# Side-chain swaps in a minibinder against a bacterial HIRAN domain-containing protein

Target, a bacterial HIRAN domain-containing protein: MKGQQITNIRKAVCIMANELKKLGYSMSAAFKKAWGRIKNSMTVRATGVSFGNRQEILQFIAKFKREDLYITLEREQANIIDCNAIRVIVHIKPLQKKAFIGYIPKGLSNELAKVIDKGLSVKADLLGVIGGYAYKENYGALLNIAI

Starting binder, 94 residues: GEDELEAEALRLKDAAGRSPPSERARYLERVVDVVRRLSPERKLRLMGTLLSAFASFAQEPGPAGERPTPEEREAILTILARLMDAIMEAADER

Folding the sequences together gives this model.
């Protein structure tokens, strides 16, 4: 609602604006463009990030530059607990490797599964690894999702 | 036993950190060799420490401030990819 969601949105805009600057946009144009994209998309945290080796993976990928990483989404239709489950897969370009880091939140995955199952594109960006303050083992992944 | 293998992997990792970038790959290859001999449980215990260290060694200066060359960085990343294969295969089998 306030505080945390506003902080996530501001962080997302800053990250995206910095990427646009690298492409040659002025600072003001980059921020204006980033705000436009964020307003027409959803910023969420991946869920299920504490199970298995996902915390170690998140800590590890935090060592890479953002341009070295990208996200793909993987439908898990055979998931007995949630047939709408969507896996978040991080790709590490310098290593040509990928790793499973968590899931799209259930409310969003209920809608996104329908889109994916119809063969429509869903764009997912990793905005960054977050957390590590009072309890450093609670890393999270901040994502921007656009249809 | 496995305690000795785990200690050896950490010792080699630490030796790589104290070495010039030109020598890191040799130590890190030996870390991978030791890790492959560990049980899946021990591999997963070392995962965070080793993956993070290898990633750091690919870019951080050596003791004399010498920065890794692009070739030295690529060598370490190649070894890191092999470490990931060994560890992630163990995670999938659990």
């Amino acid at each position: 609602m306030k505080g945390q969601q506003i902080t996530n949105i501001r962080k997302a805009v800053c990250i995206m604006a910095n990427e646009l600057k690298k492409l040659g946009y002025s600072m003001s144009a980059a921020f204006k463009k980033a705000w436009g994209r964020i307003k027409n998309s959803m910023t969420v945290r991946a869920t299920g990030v504490s199970f298995g080796n996902r915390q170690e993976i998140l800590q590890f990928i935090a060592k890479f530059k953002r341009e070295d990483l990208y996200i793909t989404l993987e439908r898990e239709q055979a998931n007995i607990i949630d047939c709408n489950a969507i896996r978040v897969i991080v790709h590490i370009k310098p290593l040509q490797k990928k790793a499973f880091i968590g899931y799209i939140p259930k409310g969003l995955s209920n809608e996104l599964a329908k889109v994916i199952d119809k063969g429509l594109s869903v764009k997912a960006d990793l905005l960054g690894v977050i957390g590590g303050y009072a309890y450093k083992e609670n890393y999270g992944a901040l994502l921007n999702i656009a249809i | 036993g496995e305690d000795e293998l785990e200690a050896e992997a950490l010792r080699l990792k630490d030796a790589a950190g104290r070495s010039p970038p030109s020598e890191r790959a040799r130590y890190l290859e030996r870390v991978v060799d030791v890790v492959r001999r560990l049980s899946p449980e021990r591999k997963l215990r070392l995962m965070g420490t080793l993956l993070s260290a290898f990633a750091s060694f690919a870019q951080e200066p050596g003791p004399a401030g010498e920065r890794p060359t692009p070739e030295e960085r690529e060598a370490i990343l190649t070894i890191l990819a092999r470490l990931m294969d060994a560890i992630m295969e163990a995670a999938d089998e659990r």

The binder's third and fourth helices face a site built around a target helix bearing E56, I57, F60 and K63. Nearby on the target lie N53 and F64 in loops, I92 and K97 in strands, and L95 in another helical segment. All structures and binding outcomes here come from computation, not measurement.

Swaps are always in the binder. Each variant is built on and compared with the parent, the best design up to that point.

## A55M/Q59F/M88F

Binder A55 rests against target F60, K63 and F64, Q59 grazes target K63, and M88 contacts target I57. The variant is predicted to bind far worse. No reliable binding arrangement emerges. All three swaps add bulk, which may crowd the interface.

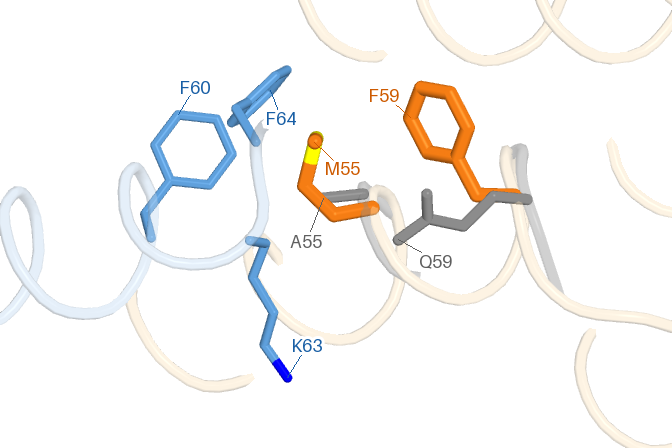
A55M and Q59F, laid onto the parent's pose near target F60, K63 and F64, with old side chains gray, new ones orange and target residues blue. Here and below, any dashes link polar atoms that lie close in one sampled model; the description keeps to bonds found in a majority of the models.

## S52D/A55R/A81E

Binder S52 lightly brushes target Q59, F60 and K63, A55 meets target F60, K63 and F64, and A81 skims target L95 and K97. Computed binding is much weaker than the parent's, with no dependable placement. Although the new acids would lie near target lysines, three added charges may be costly beside these nonpolar side chains.

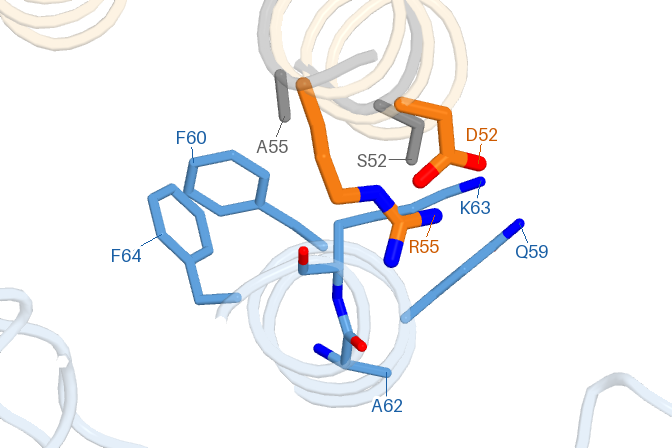
A55R and S52D, laid onto the parent's pose beside target Q59, F60, K63 and F64.

## A55V/M84W/A91D

Binder A55 contacts target F60, K63 and F64, M84 lies against target I92 and K97, and A91 grazes target N53. Following these swaps, the modelled complex is far more stable, and the variant becomes the parent.

V55 retains target F60 and F64, while W84 spans target I57, F60, I92, K97 and A99. D91 has no persistent partner. Elsewhere, binder L44 settles against target N53 and E56, while M47 loses target N53 and L77 loosens from target L95. The broad indole ring plausibly helps by bridging the target's helix and strands, though its contribution is not isolated.

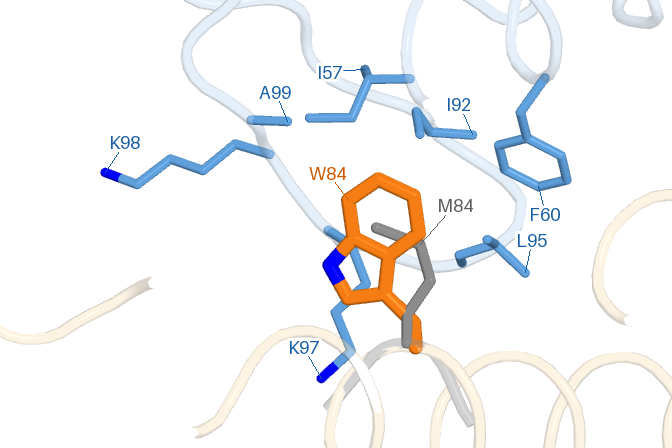
M84W among target I57, F60, I92, K97 and A99.

## W84I/D85W/D91Y

Binder W84 bridges the target's helix and strands, D85 forms a salt bridge with target K97, and D91 makes no lasting contact. These swaps give a lower predicted affinity.

The binder moves to a different pose. I84 meets target A12, I15 and M16, and Y91 brushes target Q4 and K11. W85 lies against target I9, M42 and T43, hydrogen bonding to the T43 backbone. Removing both the ring and the salt bridge may leave too little to hold the original site.

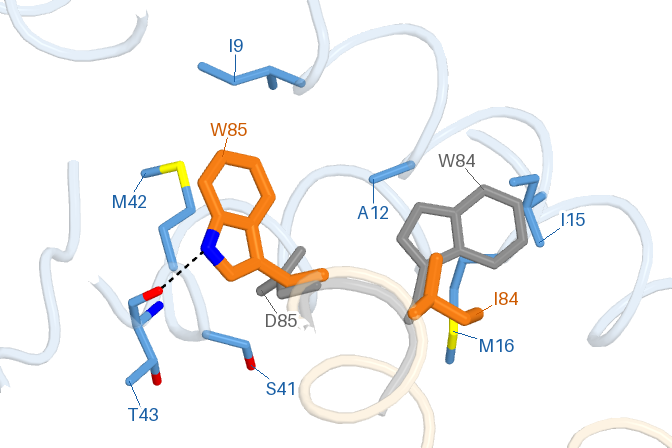
W84I and D85W, with the old binder laid onto the new pose, near target I9, A12, I15, M16, M42 and T43.

## L44Q/A81R/M88W

Binder L44 rests on target N53 and E56, A81 skims target L95 and K97, and M88 contacts target I57. The variant probably binds far worse, according to the prediction.

Q44 hydrogen bonds to target N53, R81 meets target L95 and hydrogen bonds to the P94 backbone, and W88 covers target N53 and I57. Binder M47 regains target N53, but both M47 and W84 lose target I57. The new hydrogen bonds apparently do not make up for the disturbed nonpolar packing.

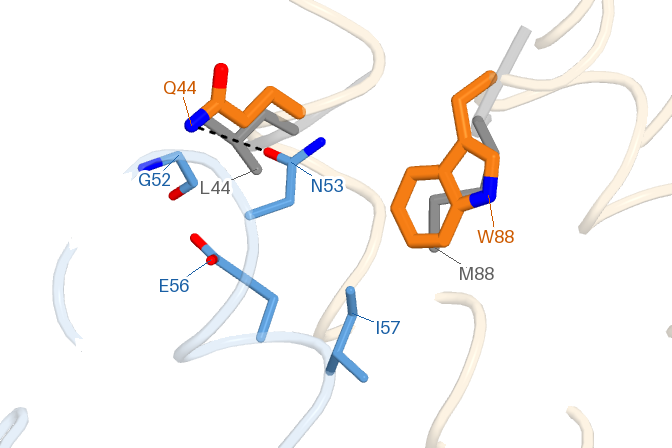
L44Q and M88W beside target N53, E56 and I57.

## M47A/L80K/D85E

Binder M47 lies against target E56 and I57, L80 contacts target L95, and D85 pairs with target K97. Predicted binding falls well below the parent's, and the binder finds no credible position. Shortening M47 probably leaves a gap, while K80 would bring a charge to a nonpolar contact.

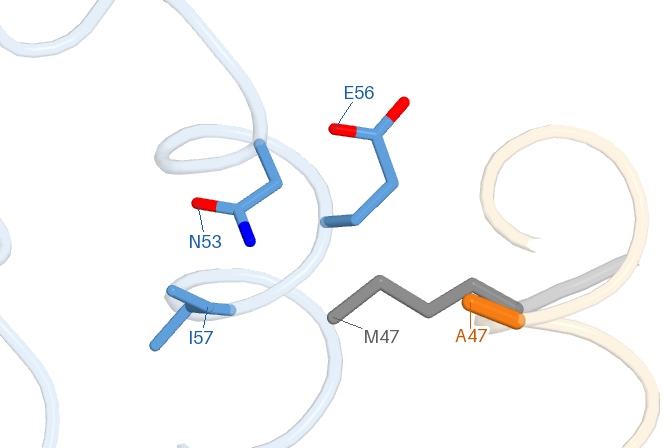
M47A, laid onto the parent's pose near target N53, E56 and I57.

## M88T/D91E/R94K

Binder M88 contacts target I57, whereas D91 and R94 have no steady partners. With these swaps, the computed complex is less stable.

T88 and E91 only graze target N53, and K94 remains unengaged. Binder M47 trades target I57 for N53. Threonine seems too short to cover target I57 as methionine does.

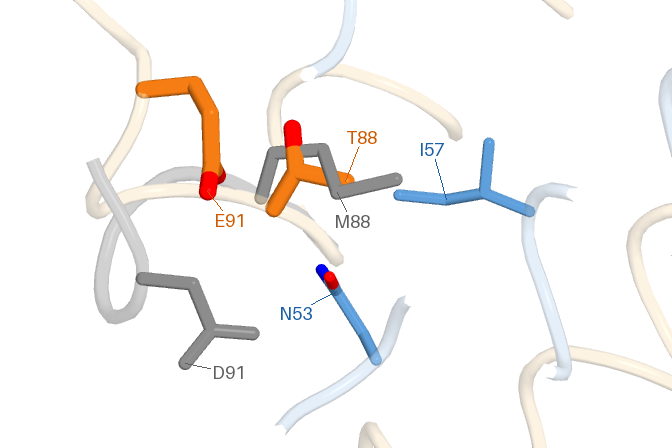
M88T and D91E near target N53 and I57.

## L51I/L77I/A81I

Binder L51 sits against target F60, L77 brushes target L95, and A81 skims target L95 and K97. Together, the swaps severely compromise predicted affinity, leaving the pose uncertain. Isoleucine branches close to the backbone, so three of them may fit these helices poorly despite preserving a nonpolar surface.

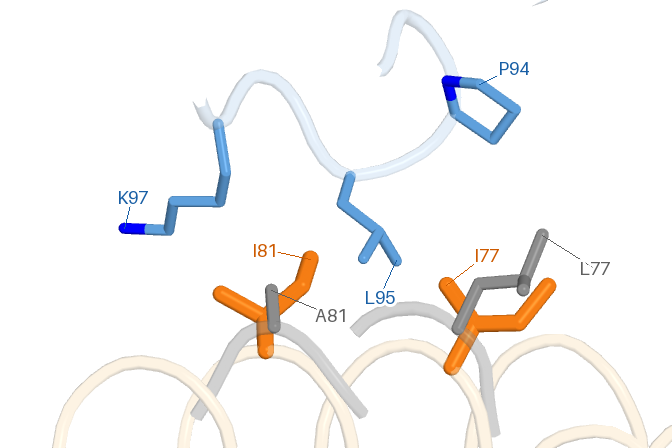
A81I and L77I near target P94, L95 and K97.

## L28G/I79A/L80A

Binder L28, in the second helix, and I79 make no lasting target contact, while L80 rests on target L95. The variant is predicted to bind better and becomes the parent.

G28 and A79 remain unengaged, and A80 only grazes target L95. Binder M47 gains target F60, while W84 loses target I57. Smaller side chains may let the helices settle differently, but the contacts do not clearly explain the gain.

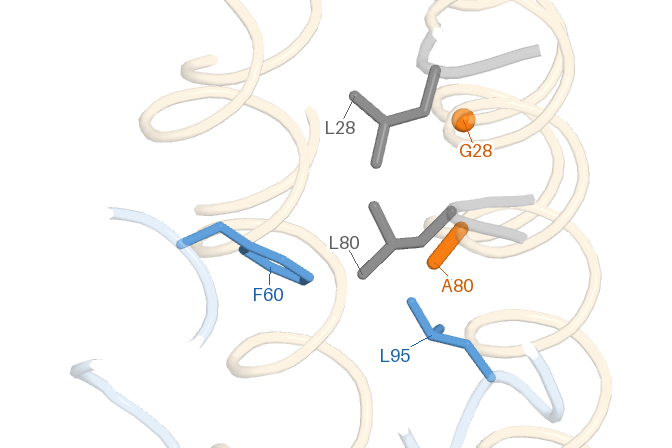
L80A and L28G, shown with target F60 and L95.

## P40L/D85E/A90V

Binder D85 pairs with target K97, while P40 and A90 have no persistent partners. Modelled binding is weaker than the parent's.

E85 keeps the salt bridge and also packs against target K97, and L40 and V90 remain unengaged. The contacts offer no explanation, so the cost could lie in the binder's own fold.

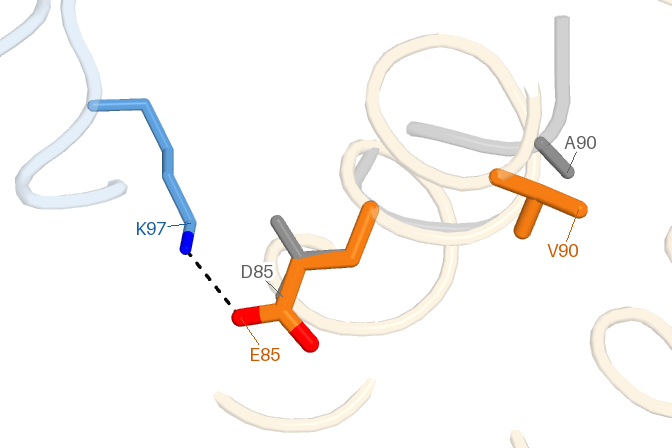
D85E and A90V, shown with target K97.

## L44F/L51R/A81Y

Binder L44 contacts target N53 and E56, L51 meets target F60, and A81 skims target L95 and K97. Following these swaps, the predicted complex is far less stable and has no well-defined pose. Arginine would replace a nonpolar partner of target F60 with a charged one, and the two rings may add crowding.

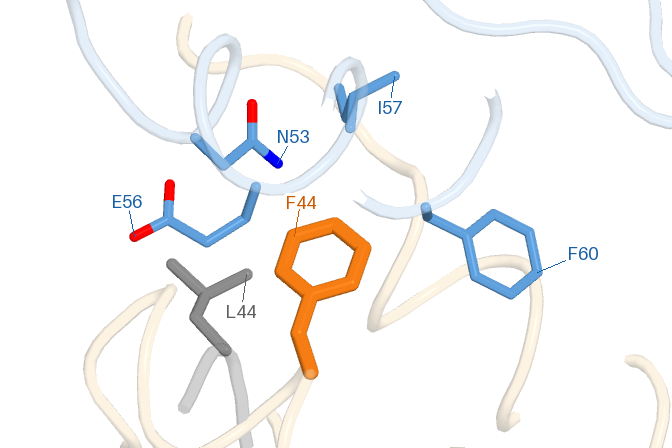
L44F near target N53, E56, I57 and F60.

## M47E/V55L/A80K

Binder M47 spans target E56, I57 and F60, V55 now rests on target F64, and A80 brushes target L95. The swaps sharply reduce expected affinity, and no trustworthy pose results. E47 could be repelled by target E56, while L55 and K80 enlarge positions where small residues have served.

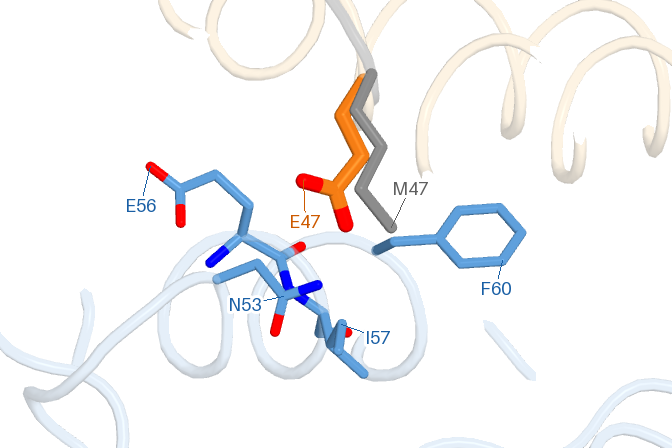
M47E, laid onto the parent's pose near target E56, I57 and F60.

## L44F/L51W/A81L

Binder L44 lies on target N53 and E56, L51 on target F60, and A81 just reaches target L95 and K97. The variant is computed to bind far worse, without a settled position. All three replacements are nonpolar but larger, suggesting that fit matters as well as hydrophobicity.

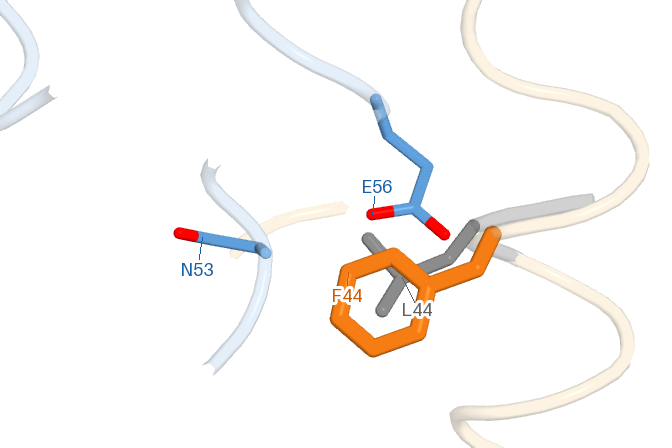
L44F, laid onto the parent's pose beside target N53 and E56.

## M47L/L51F/W84Y

All three original binder residues touch target F60. M47 also meets target E56 and I57, and W84 reaches target I92, K97 and A99. Predicted binding is much weaker than the parent's, and no convincing pose remains. These swaps are chemically mild, but reshaping three partners of one ring at once may spoil the fit around it.

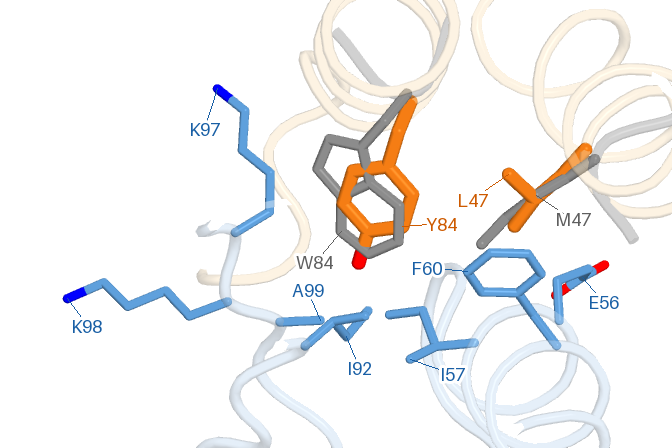
W84Y and M47L near target E56, I57, F60, I92, K97 and A99.

## M47P/S52R/A81S

Binder M47 covers target E56, I57 and F60, S52 now rests against target K63, and A81 skims target L95 and K97. With these swaps, the modelled complex is much less stable.

P47 retains only target E56, R52 meets target F60 and K63, and S81 keeps the same light contacts. Binder V55 gains target L95. Proline gives up nonpolar packing and may distort the third helix, while R52 places a positive charge beside a lysine.

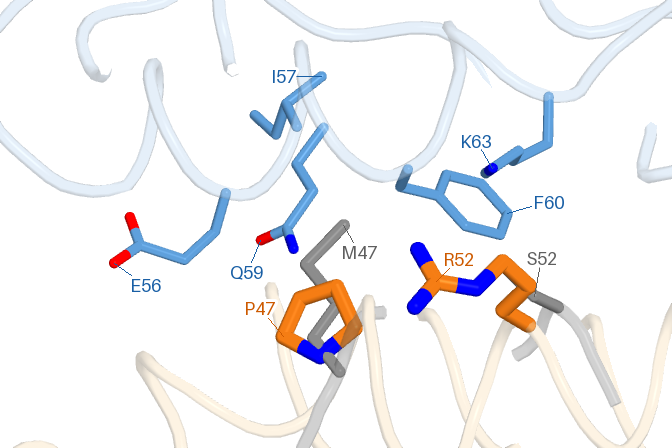
M47P and S52R beside target E56, I57, F60 and K63.

## M47E/L77Q/D85N

Binder M47 contacts target E56, I57 and F60, L77 brushes target P94 and L95, and D85 pairs with target K97. These swaps greatly lower predicted affinity, and the binder cannot be placed reliably. E47 would again bring an acid next to target E56, and neutral N85 cannot form the salt bridge. Either could contribute.

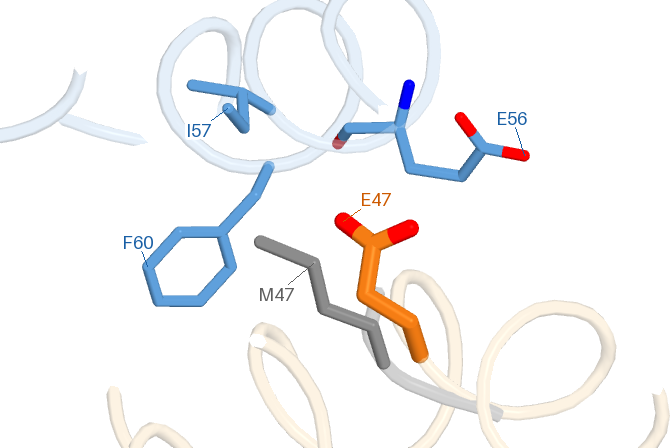
M47E near target E56, I57 and F60.

## L77V/D85W/M88F

Binder L77 grazes target P94 and L95, D85 pairs with target K97, and M88 lies on target I57. The variant is expected to bind far worse, with its pose unresolved. Tryptophan removes the charge pairing, and phenylalanine may fit target I57 less readily than flexible methionine.

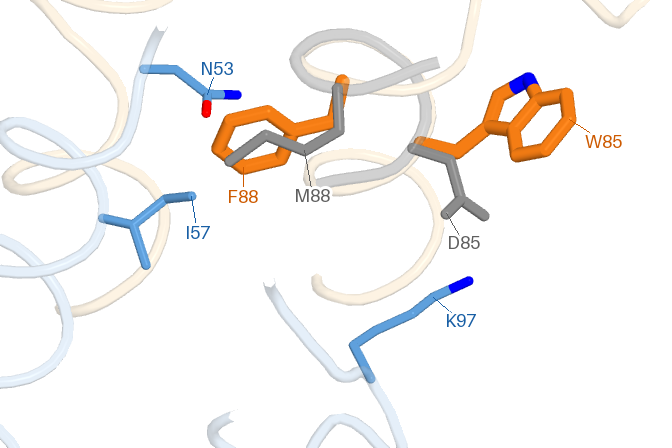
M88F and D85W near target N53, I57 and K97.

## M47F/A81E/D91G

Binder M47 spans target E56, I57 and F60, A81 skims target L95 and K97, and D91 now grazes target N53. Computed binding is weaker than the parent's.

F47 keeps the same partners, E81 packs against target L95 and K97, and G91 makes no steady contact. Binder V55 and W84 gain target L95, and M88 gains target N53. These additions do not account for the decline, though a charge beside target L95 might carry a cost.

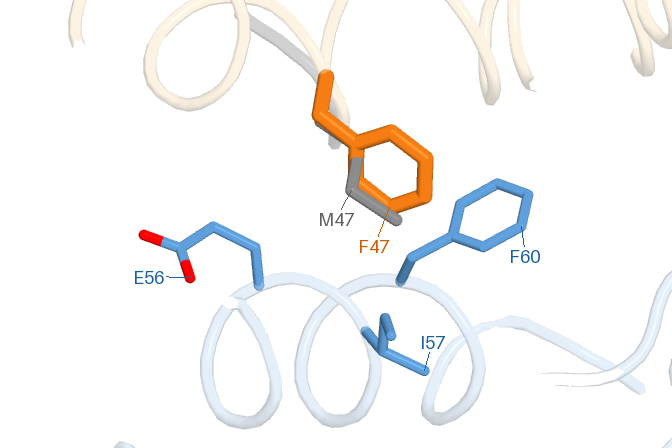
M47F beside target E56, I57 and F60.

## The resulting design

The best design overall combines A55V/M84W/A91D with L28G/I79A/L80A: GEDELEAEALRLKDAAGRSPPSERARYGERVVDVVRRLSPERKLRLMGTLLSAFVSFAQEPGPAGERPTPEEREAILTAAARLWDAIMEADDER

It is predicted to bind far better than the starting binder, and its interface is modelled with confidence.

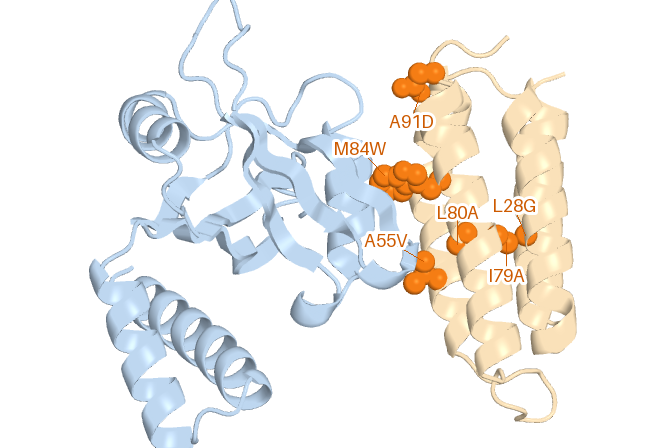
The final complex, with the target pale blue, the binder pale orange and side chains that differ from the start shown as orange spheres.

## What the target wants from a binder

The predictions favor a closely fitted nonpolar surface around target F60 and I57. Binder M47, L51 and W84 surround F60, with the tryptophan also reaching target I92, K97 and A99. Flexible methionines at binder positions 47 and 88 cover target I57.

At the edges, the favored design places L44 against target N53 and E56, a small S52 against target K63, and a compact V55 against target F64. An acid at position 85 pairs with target K97, with aspartate in the best design. Alanine suits binder positions 80 and 81, near target L95.

The predictions disfavor variants with charges at binder positions 47, 51 or 80, long side chains at 55, rings at 44, 51 or 88, or loss of W84 or the salt bridge. Because swaps always come in groups, these preferences are inferences from combinations. Across them, extra contacts or hydrogen bonds do not by themselves improve predicted binding, and the fit around target F60 and I57 appears to matter more.